# Editing a minibinder against ribosomal protein bS6

The target is small ribosomal subunit protein bS6 from Spirochaetota.

Target sequence: MSVIVKILSAARPSAVRQKFQREEVDVTNYELIVILRINDSLESNKEKARSILQKYGVTFNSEDHWGTRRLAYMIDGEKDGCYLNWNIQAPPDAVQKVITEYRLNGDILRYLFVKVKKKKVA

Starting binder: QSAEEVIESFLKQALKSVDISALIKKYLRAKEKGDVDKEIFKKEVRIKMKRLKKSKKAGAAEQYILLKIFLSMLEYDDDDVEIIIDDDFDLKLQ

Backbone model:
Amino acid sequence: MSVIVKILSAARPSAVRQKFQREEVDVTNYELIVILRINDSLESNKEKARSILQKYGVTFNSEDHWGTRRLAYMIDGEKDGCYLNWNIQAPPDAVQKVITEYRLNGDILRYLFVKVKKKKVA
Amino acid sequence: QSAEEVIESFLKQALKSVDISALIKKYLRAKEKGDVDKEIFKKEVRIKMKRLKKSKKAGAAEQYILLKIFLSMLEYDDDDVEIIIDDDFDLKLQ
């Protein structure tokens, strides 16, 4: 069994779903990575991806647009993709709503949300 | 062509870096022994991620993603780790 499978298995703890009692005011920090198809609609698809997040109350700590990058392997016939790397704060349930809309967009090749720590205050 | 095969191919490419693969294996071995100093691994992971963010080489962004997942595992207890990847992700590839 590869190291990759061990990492992915550790990422699905069942107990995490019932985590906090004060979820109404709690936001979760994520690093969101989105890979967009490179086509004539690229700039509008960047804005659409951002707008969907904002629609569900997601706020941005930072936006880092990496631009065109060579993919490690071909995705849907594409050798390159446009990477968006956004650090965000998401209220409860926002991520699932965003995912529902991202899945409807054929120009979003991949997405990944990774929970991250809030910035430390020195 | 199954979604699992595409995901595995993506991750295998990201692990082609001998240095990254060695780092992850070293961490897993230390964790099995119950003698892991996570701060050493966090520091090295952050340095590698910073380099990969600037790199235009094929696979660099995917290696960044793998290290980000690894960093999440280092920063949180197993119960607090949360990674959400689109299961439908590979259906769009076909």

All structures and binding effects here, however plausible, are computed predictions and have not been measured.

## 1. What happens with tryptophan in place of the binder's Phe10 and alanine in place of Val81?

Prediction: Binding is about unchanged. Phe10 only grazes the target, and tryptophan finds no steady contact. Ala81 rests against target Ile7 as the pose shifts. The starting binder remains the parent, the design that receives the next edits.

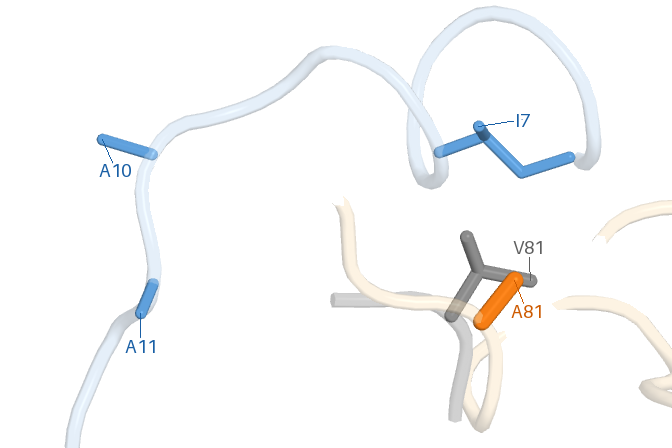
Alanine in place of Val81 with target Ile7, Ala10 and Ala11, showing the old side chain in gray, the new in orange and the target in blue. The close-ups each come from a single predicted structure, whose polar contacts are dashed; the text counts only contacts that most of the models share.

## 2. What about phenylalanine in place of Leu66, aspartate in place of Ser72 and arginine in place of Glu82?

Prediction: Affinity is far lower, and the binder cannot be placed reliably. In the parent, Glu82 hydrogen-bonds to target Tyr30 and pairs its backbone with target Lys115. Arginine could repel that lysine, though either other edit may contribute.

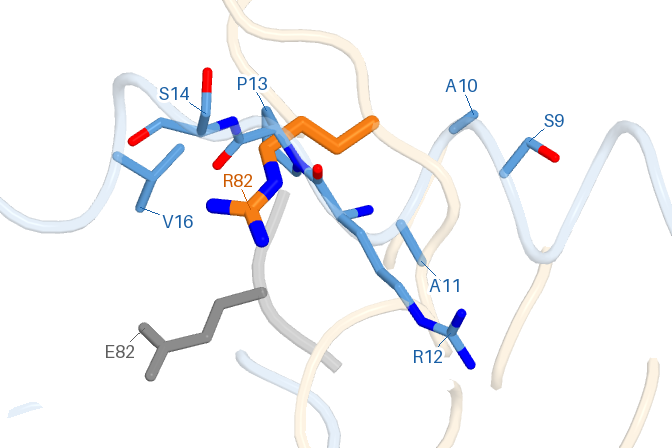
Arginine in place of Glu82, overlaid on the parent's pose, with target Arg12, Pro13 and Ser14.

## 3. How does the binder fare with phenylalanine in place of Met73, tyrosine in place of Val81 and lysine in place of Leu93?

Prediction: This design binds worse. The old residues have little or no contact with the target, and the new ones make no lasting contact. The pose shifts, but the contacts leave the loss unexplained.

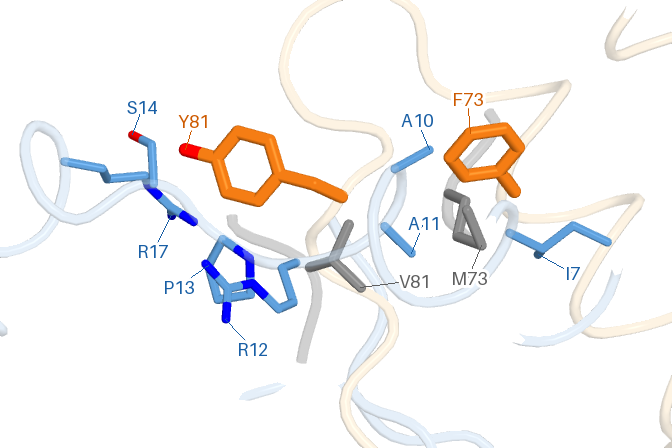
Tyrosine in place of Val81 and phenylalanine in place of Met73, with target Ile7, Pro13 and Arg17.

## 4. What comes of leucine in place of Phe10, histidine in place of Lys68 and tyrosine in place of Ile85?

Prediction: The edits diminish binding. On the binder's fourth helix, Lys68 forms a salt bridge with target Glu31 and lies against target Val114. Histidine hydrogen-bonds to the glutamate but loses the valine, which may be the cost. Tyr85 keeps isoleucine's contact with target Leu112, and Leu10 holds nothing.

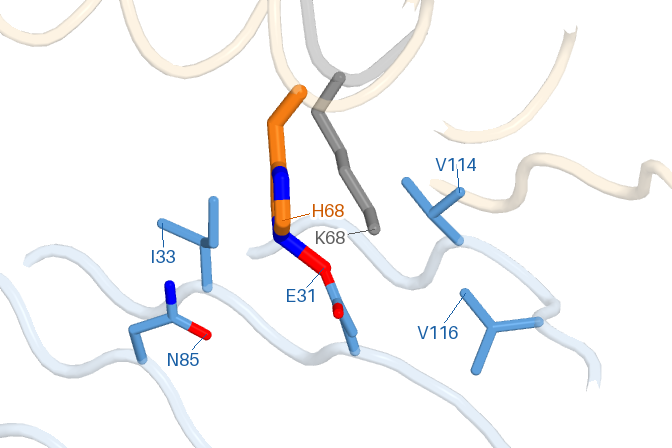
Histidine in place of Lys68, with target Glu31 and Val114.

## 5. What if lysine goes in place of Tyr64 and leucine in place of Asp79?

Prediction: The loss is large, and no dependable pose emerges. Tyr64 hydrogen-bonds to target Glu31 while packing against target Ile33 and Trp66, a dual role suited to a ring with a hydroxyl. Asp79 has no steady partner, so removing the tyrosine is the likelier cause.

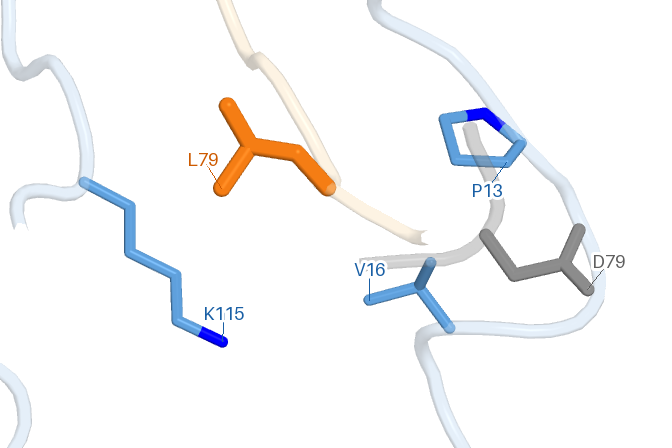
Leucine in place of Asp79, overlaid on the parent's pose, with target Pro13, Val16 and Lys115.

## 6. What do phenylalanine in place of Ile84 and tryptophan in place of Phe89 do?

Prediction: They boost binding, and this design becomes the parent. On the binder's strand, Phe84 keeps the backbone pairing with target Phe113 and adds packing against it and target Ile7, Tyr30, Val95 and Ile99. In the following loop, Trp89 extends the contact with target Arg110 to Ile35 and Tyr111. Both larger rings plausibly bury more nonpolar surface.

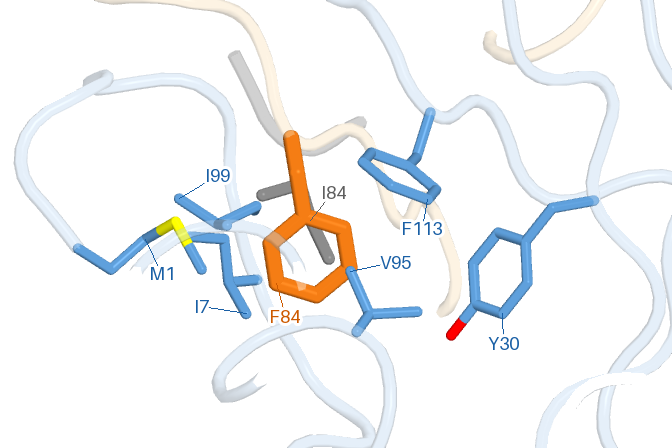
Phenylalanine in place of Ile84, with target Tyr30, Val95, Ile99 and Phe113.

## 7. How about leucine in place of Ala61 and glutamate in place of Ile83?

Prediction: The design comes out far behind, in a different pose. Leu61 adds target Ile35 to alanine's contacts with target Trp66 and Tyr83. Glu83 loses isoleucine's packing against target Val5 and Val114. Crowding at 61 or a charge facing nonpolar residues could be responsible.

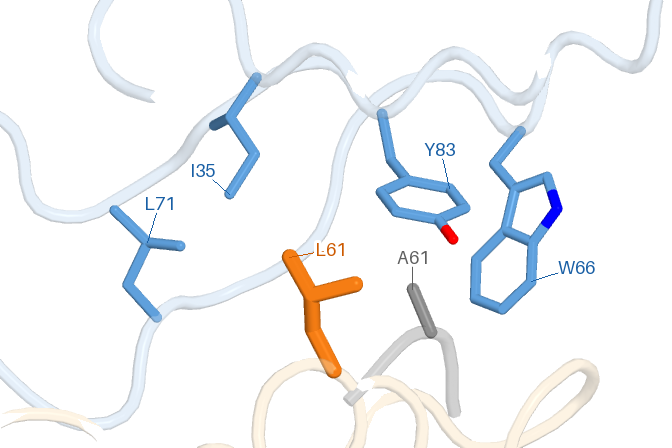
Leucine in place of Ala61, with target Ile35, Trp66 and Tyr83.

## 8. What follows from alanine in place of Val81 and glutamine in place of Lys92?

Prediction: Affinity holds about level, and the parent stays. Ala81 gives up only glancing contacts. Lys92 brushes target Tyr73, whereas Gln92 settles against target Arg110, with no net benefit.

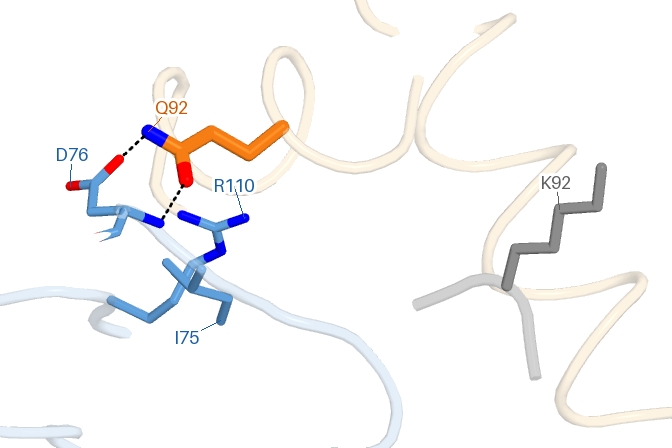
Glutamine in place of Lys92, with the parent overlaid on the new pose, and target Ile75, Asp76 and Arg110.

## 9. What is the effect of glutamine in place of Glu75 and phenylalanine in place of Ile85?

Prediction: Affinity is lower. Gln75 loses a faint contact with target Lys117, and Phe85 keeps target Leu112 but loses Val3. Both designs with a ring at 85 fall behind, hinting that isoleucine fits better, although neither tests it alone.

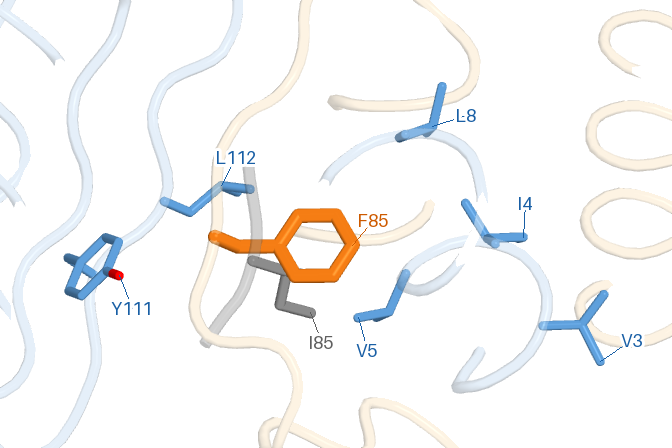
Phenylalanine in place of Ile85, with target Val3 and Leu112.

## 10. What happens with methionine in place of Glu62, leucine in place of Val81 and aspartate in place of Trp89?

Prediction: Binding is far worse. Asp89 loses all of tryptophan's packing against target Ile35, Arg110 and Tyr111, probably the main damage. Met62 still touches target Ala72 but lacks glutamate's hydrogen bond to its backbone. Leu81 only skims the target.

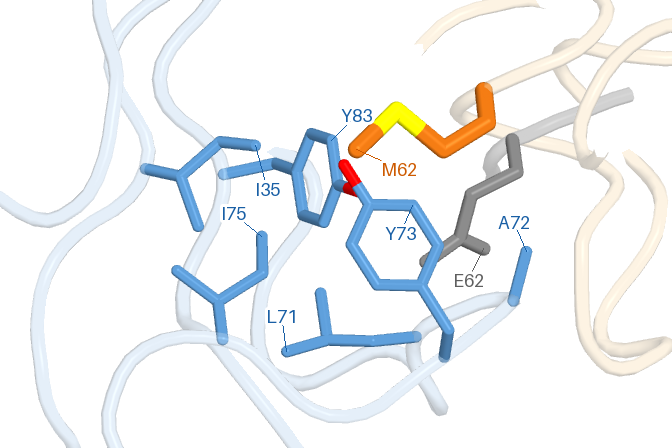
Methionine in place of Glu62, with target Leu71, Ala72 and Tyr83.

## 11. What about leucine in place of Lys68 and tyrosine in place of Asp86?

Prediction: This pair brings a gain and becomes the parent. Leu68 gives up the salt bridge but still packs against target Glu31 and Val114, suggesting that nonpolar contact matters more here than charge. Tyr86 retains aspartate's contacts with target Arg110 and Tyr111. Binder Ser72 and Asp80 also gain hydrogen bonds involving the backbone at target Lys115. Neither edit can be credited alone.

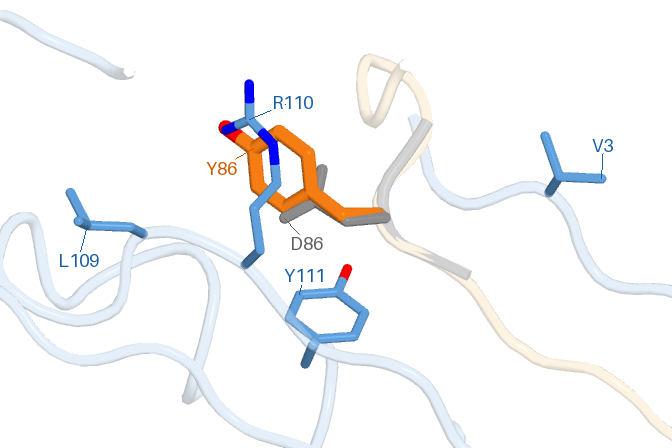
Tyrosine in place of Asp86, with target Arg110 and Tyr111.

## 12. How does the binder fare with alanine in place of Tyr76 and lysine in place of Glu82?

Prediction: It binds worse. Ala76 loses tyrosine's packing along target Lys115, Val116 and Lys117, and its hydrogen bonds there. Lys82 keeps the backbone pairing but forfeits the hydrogen bond to target Tyr30 and the salt bridge with target Lys115. As in design 2, a positive charge at 82 accompanies a loss.

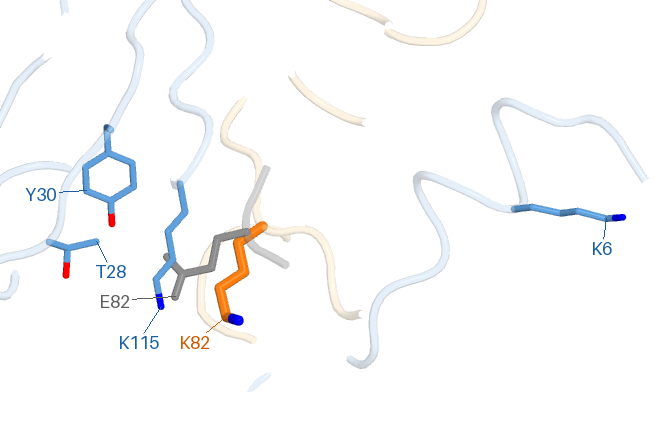
Lysine in place of Glu82, with target Tyr30 and Lys115.

## 13. What if isoleucine goes in place of Phe84 and asparagine in place of Tyr86?

Prediction: Binding barely changes, and the parent is kept. Ile84 touches fewer residues but holds target Val95 and Phe113, while Asn86 adds a hydrogen bond to the backbone of target Tyr111. Both preserve the backbone pairing, so neither ring appears essential, though the edits may offset each other.

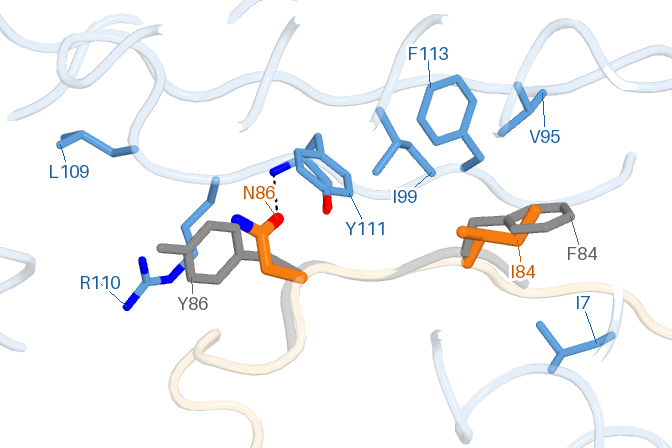
Isoleucine in place of Phe84 and asparagine in place of Tyr86, with target Val95, Tyr111 and Phe113.

## 14. What comes of tyrosine in place of Ala61 and aspartate in place of Tyr86?

Prediction: The design comes out behind. Asp86 keeps tyrosine's contacts, while Tyr61 touches target Trp66 as well as Tyr83, and the pose shifts. Bulk at 61 may push the helix aside, though the returning charge at 86 could also matter.

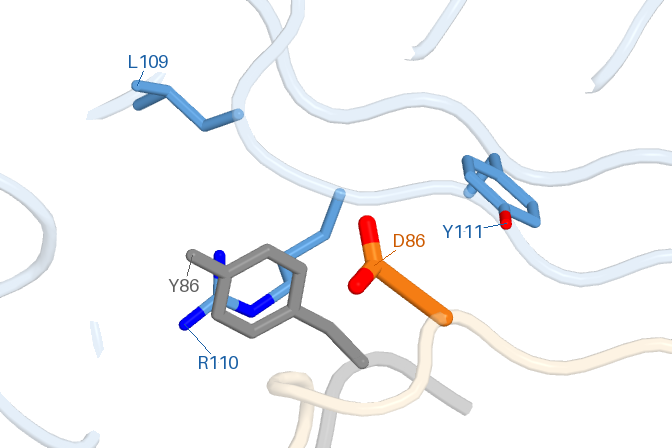
Aspartate in place of Tyr86, with target Leu109, Arg110 and Tyr111.

## 15. What do histidine in place of Glu62 and glutamate in place of Asp87 do?

Prediction: Affinity is much the same, and neither edit is kept. His62 stays against target Ala72 without the hydrogen bond. Glu87 loses aspartate's bonds to target Met1 and Ser2 and its salt bridge with target Arg103. These polar contacts seem dispensable, perhaps because water can replace them.

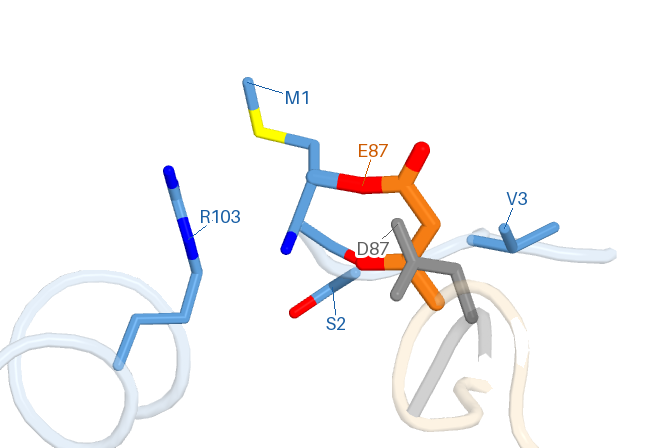
Glutamate in place of Asp87, with target Met1, Ser2 and Arg103.

## 16. How about tryptophan in place of Ala61 and asparagine in place of Asp79?

Prediction: These edits diminish binding. Position 79 has no steady contact either way. Trp61 reaches beyond target Tyr83 to Ile35, Trp66 and Arg69, but the pose moves. Leucine, tyrosine and tryptophan at 61 all accompany losses despite added contacts, which suggests limited room.

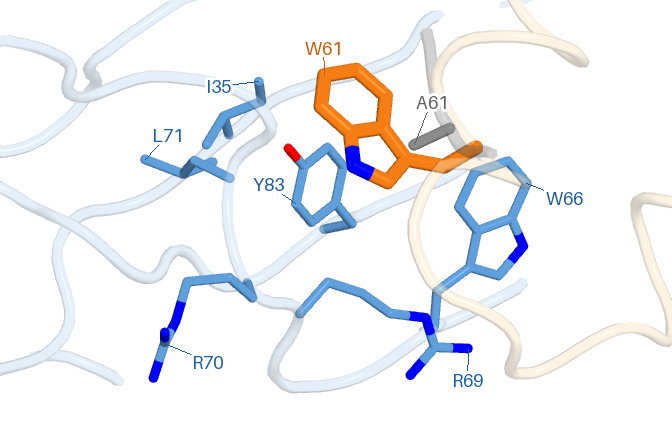
Tryptophan in place of Ala61, with target Ile35, Trp66, Arg69 and Tyr83.

## 17. What follows from phenylalanine in place of Tyr76, proline in place of Asp87 and proline in place of Asp90?

Prediction: Affinity is higher, and all three edits are kept. Phe76 still lies along target Lys115, Val116 and Lys117 without tyrosine's hydrogen bonds, so the ring seems sufficient. The prolines give up the aspartates' bonds, including those to target Arg103 and Tyr73, and scarcely touch the target. The contacts do not explain the gain, though proline may stiffen the loop around binder Trp89.

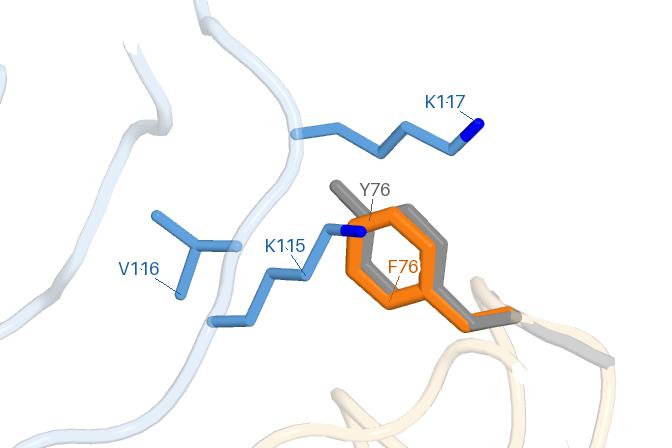
Phenylalanine in place of Tyr76, with target Lys115, Val116 and Lys117.

## What this target wants from a binder

Design 17 is the best overall, combining the edits of designs 6, 11 and 17. It is predicted to bind far better than the start, with a confidently modelled interface.

Final binder: QSAEEVIESFLKQALKSVDISALIKKYLRAKEKGDVDKEIFKKEVRIKMKRLKKSKKAGAAEQYILLLIFLSMLEFDDDDVEIFIYPDWPLKLQ

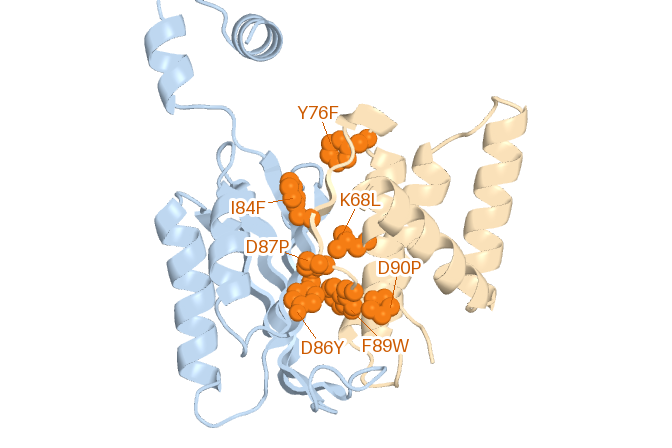
The final complex, with the target pale blue, the binder pale orange and side chains that differ from the start as orange spheres.

The predictions favor a binder strand that pairs through positions 82, 84 and 86 with target Lys115, Phe113 and Tyr111. Glutamate suits 82, a nonpolar side chain 84, isoleucine 85, and tyrosine or asparagine 86. In the flanking loops, they favor a ring at 76 and tryptophan at 89, with prolines accommodated at 87 and 90.

On the binder's helix, they favor small Ala61 against target Tyr83, Tyr64 between target Glu31, Ile33 and Trp66, and nonpolar Leu68 against target Val114.

Because edits come in groups, each preference is an inference. The predictions argue against bulk at 61, rings at 85, positive charge at 64 or 82, and acidic residues in place of the nonpolar packing at 83 or 89.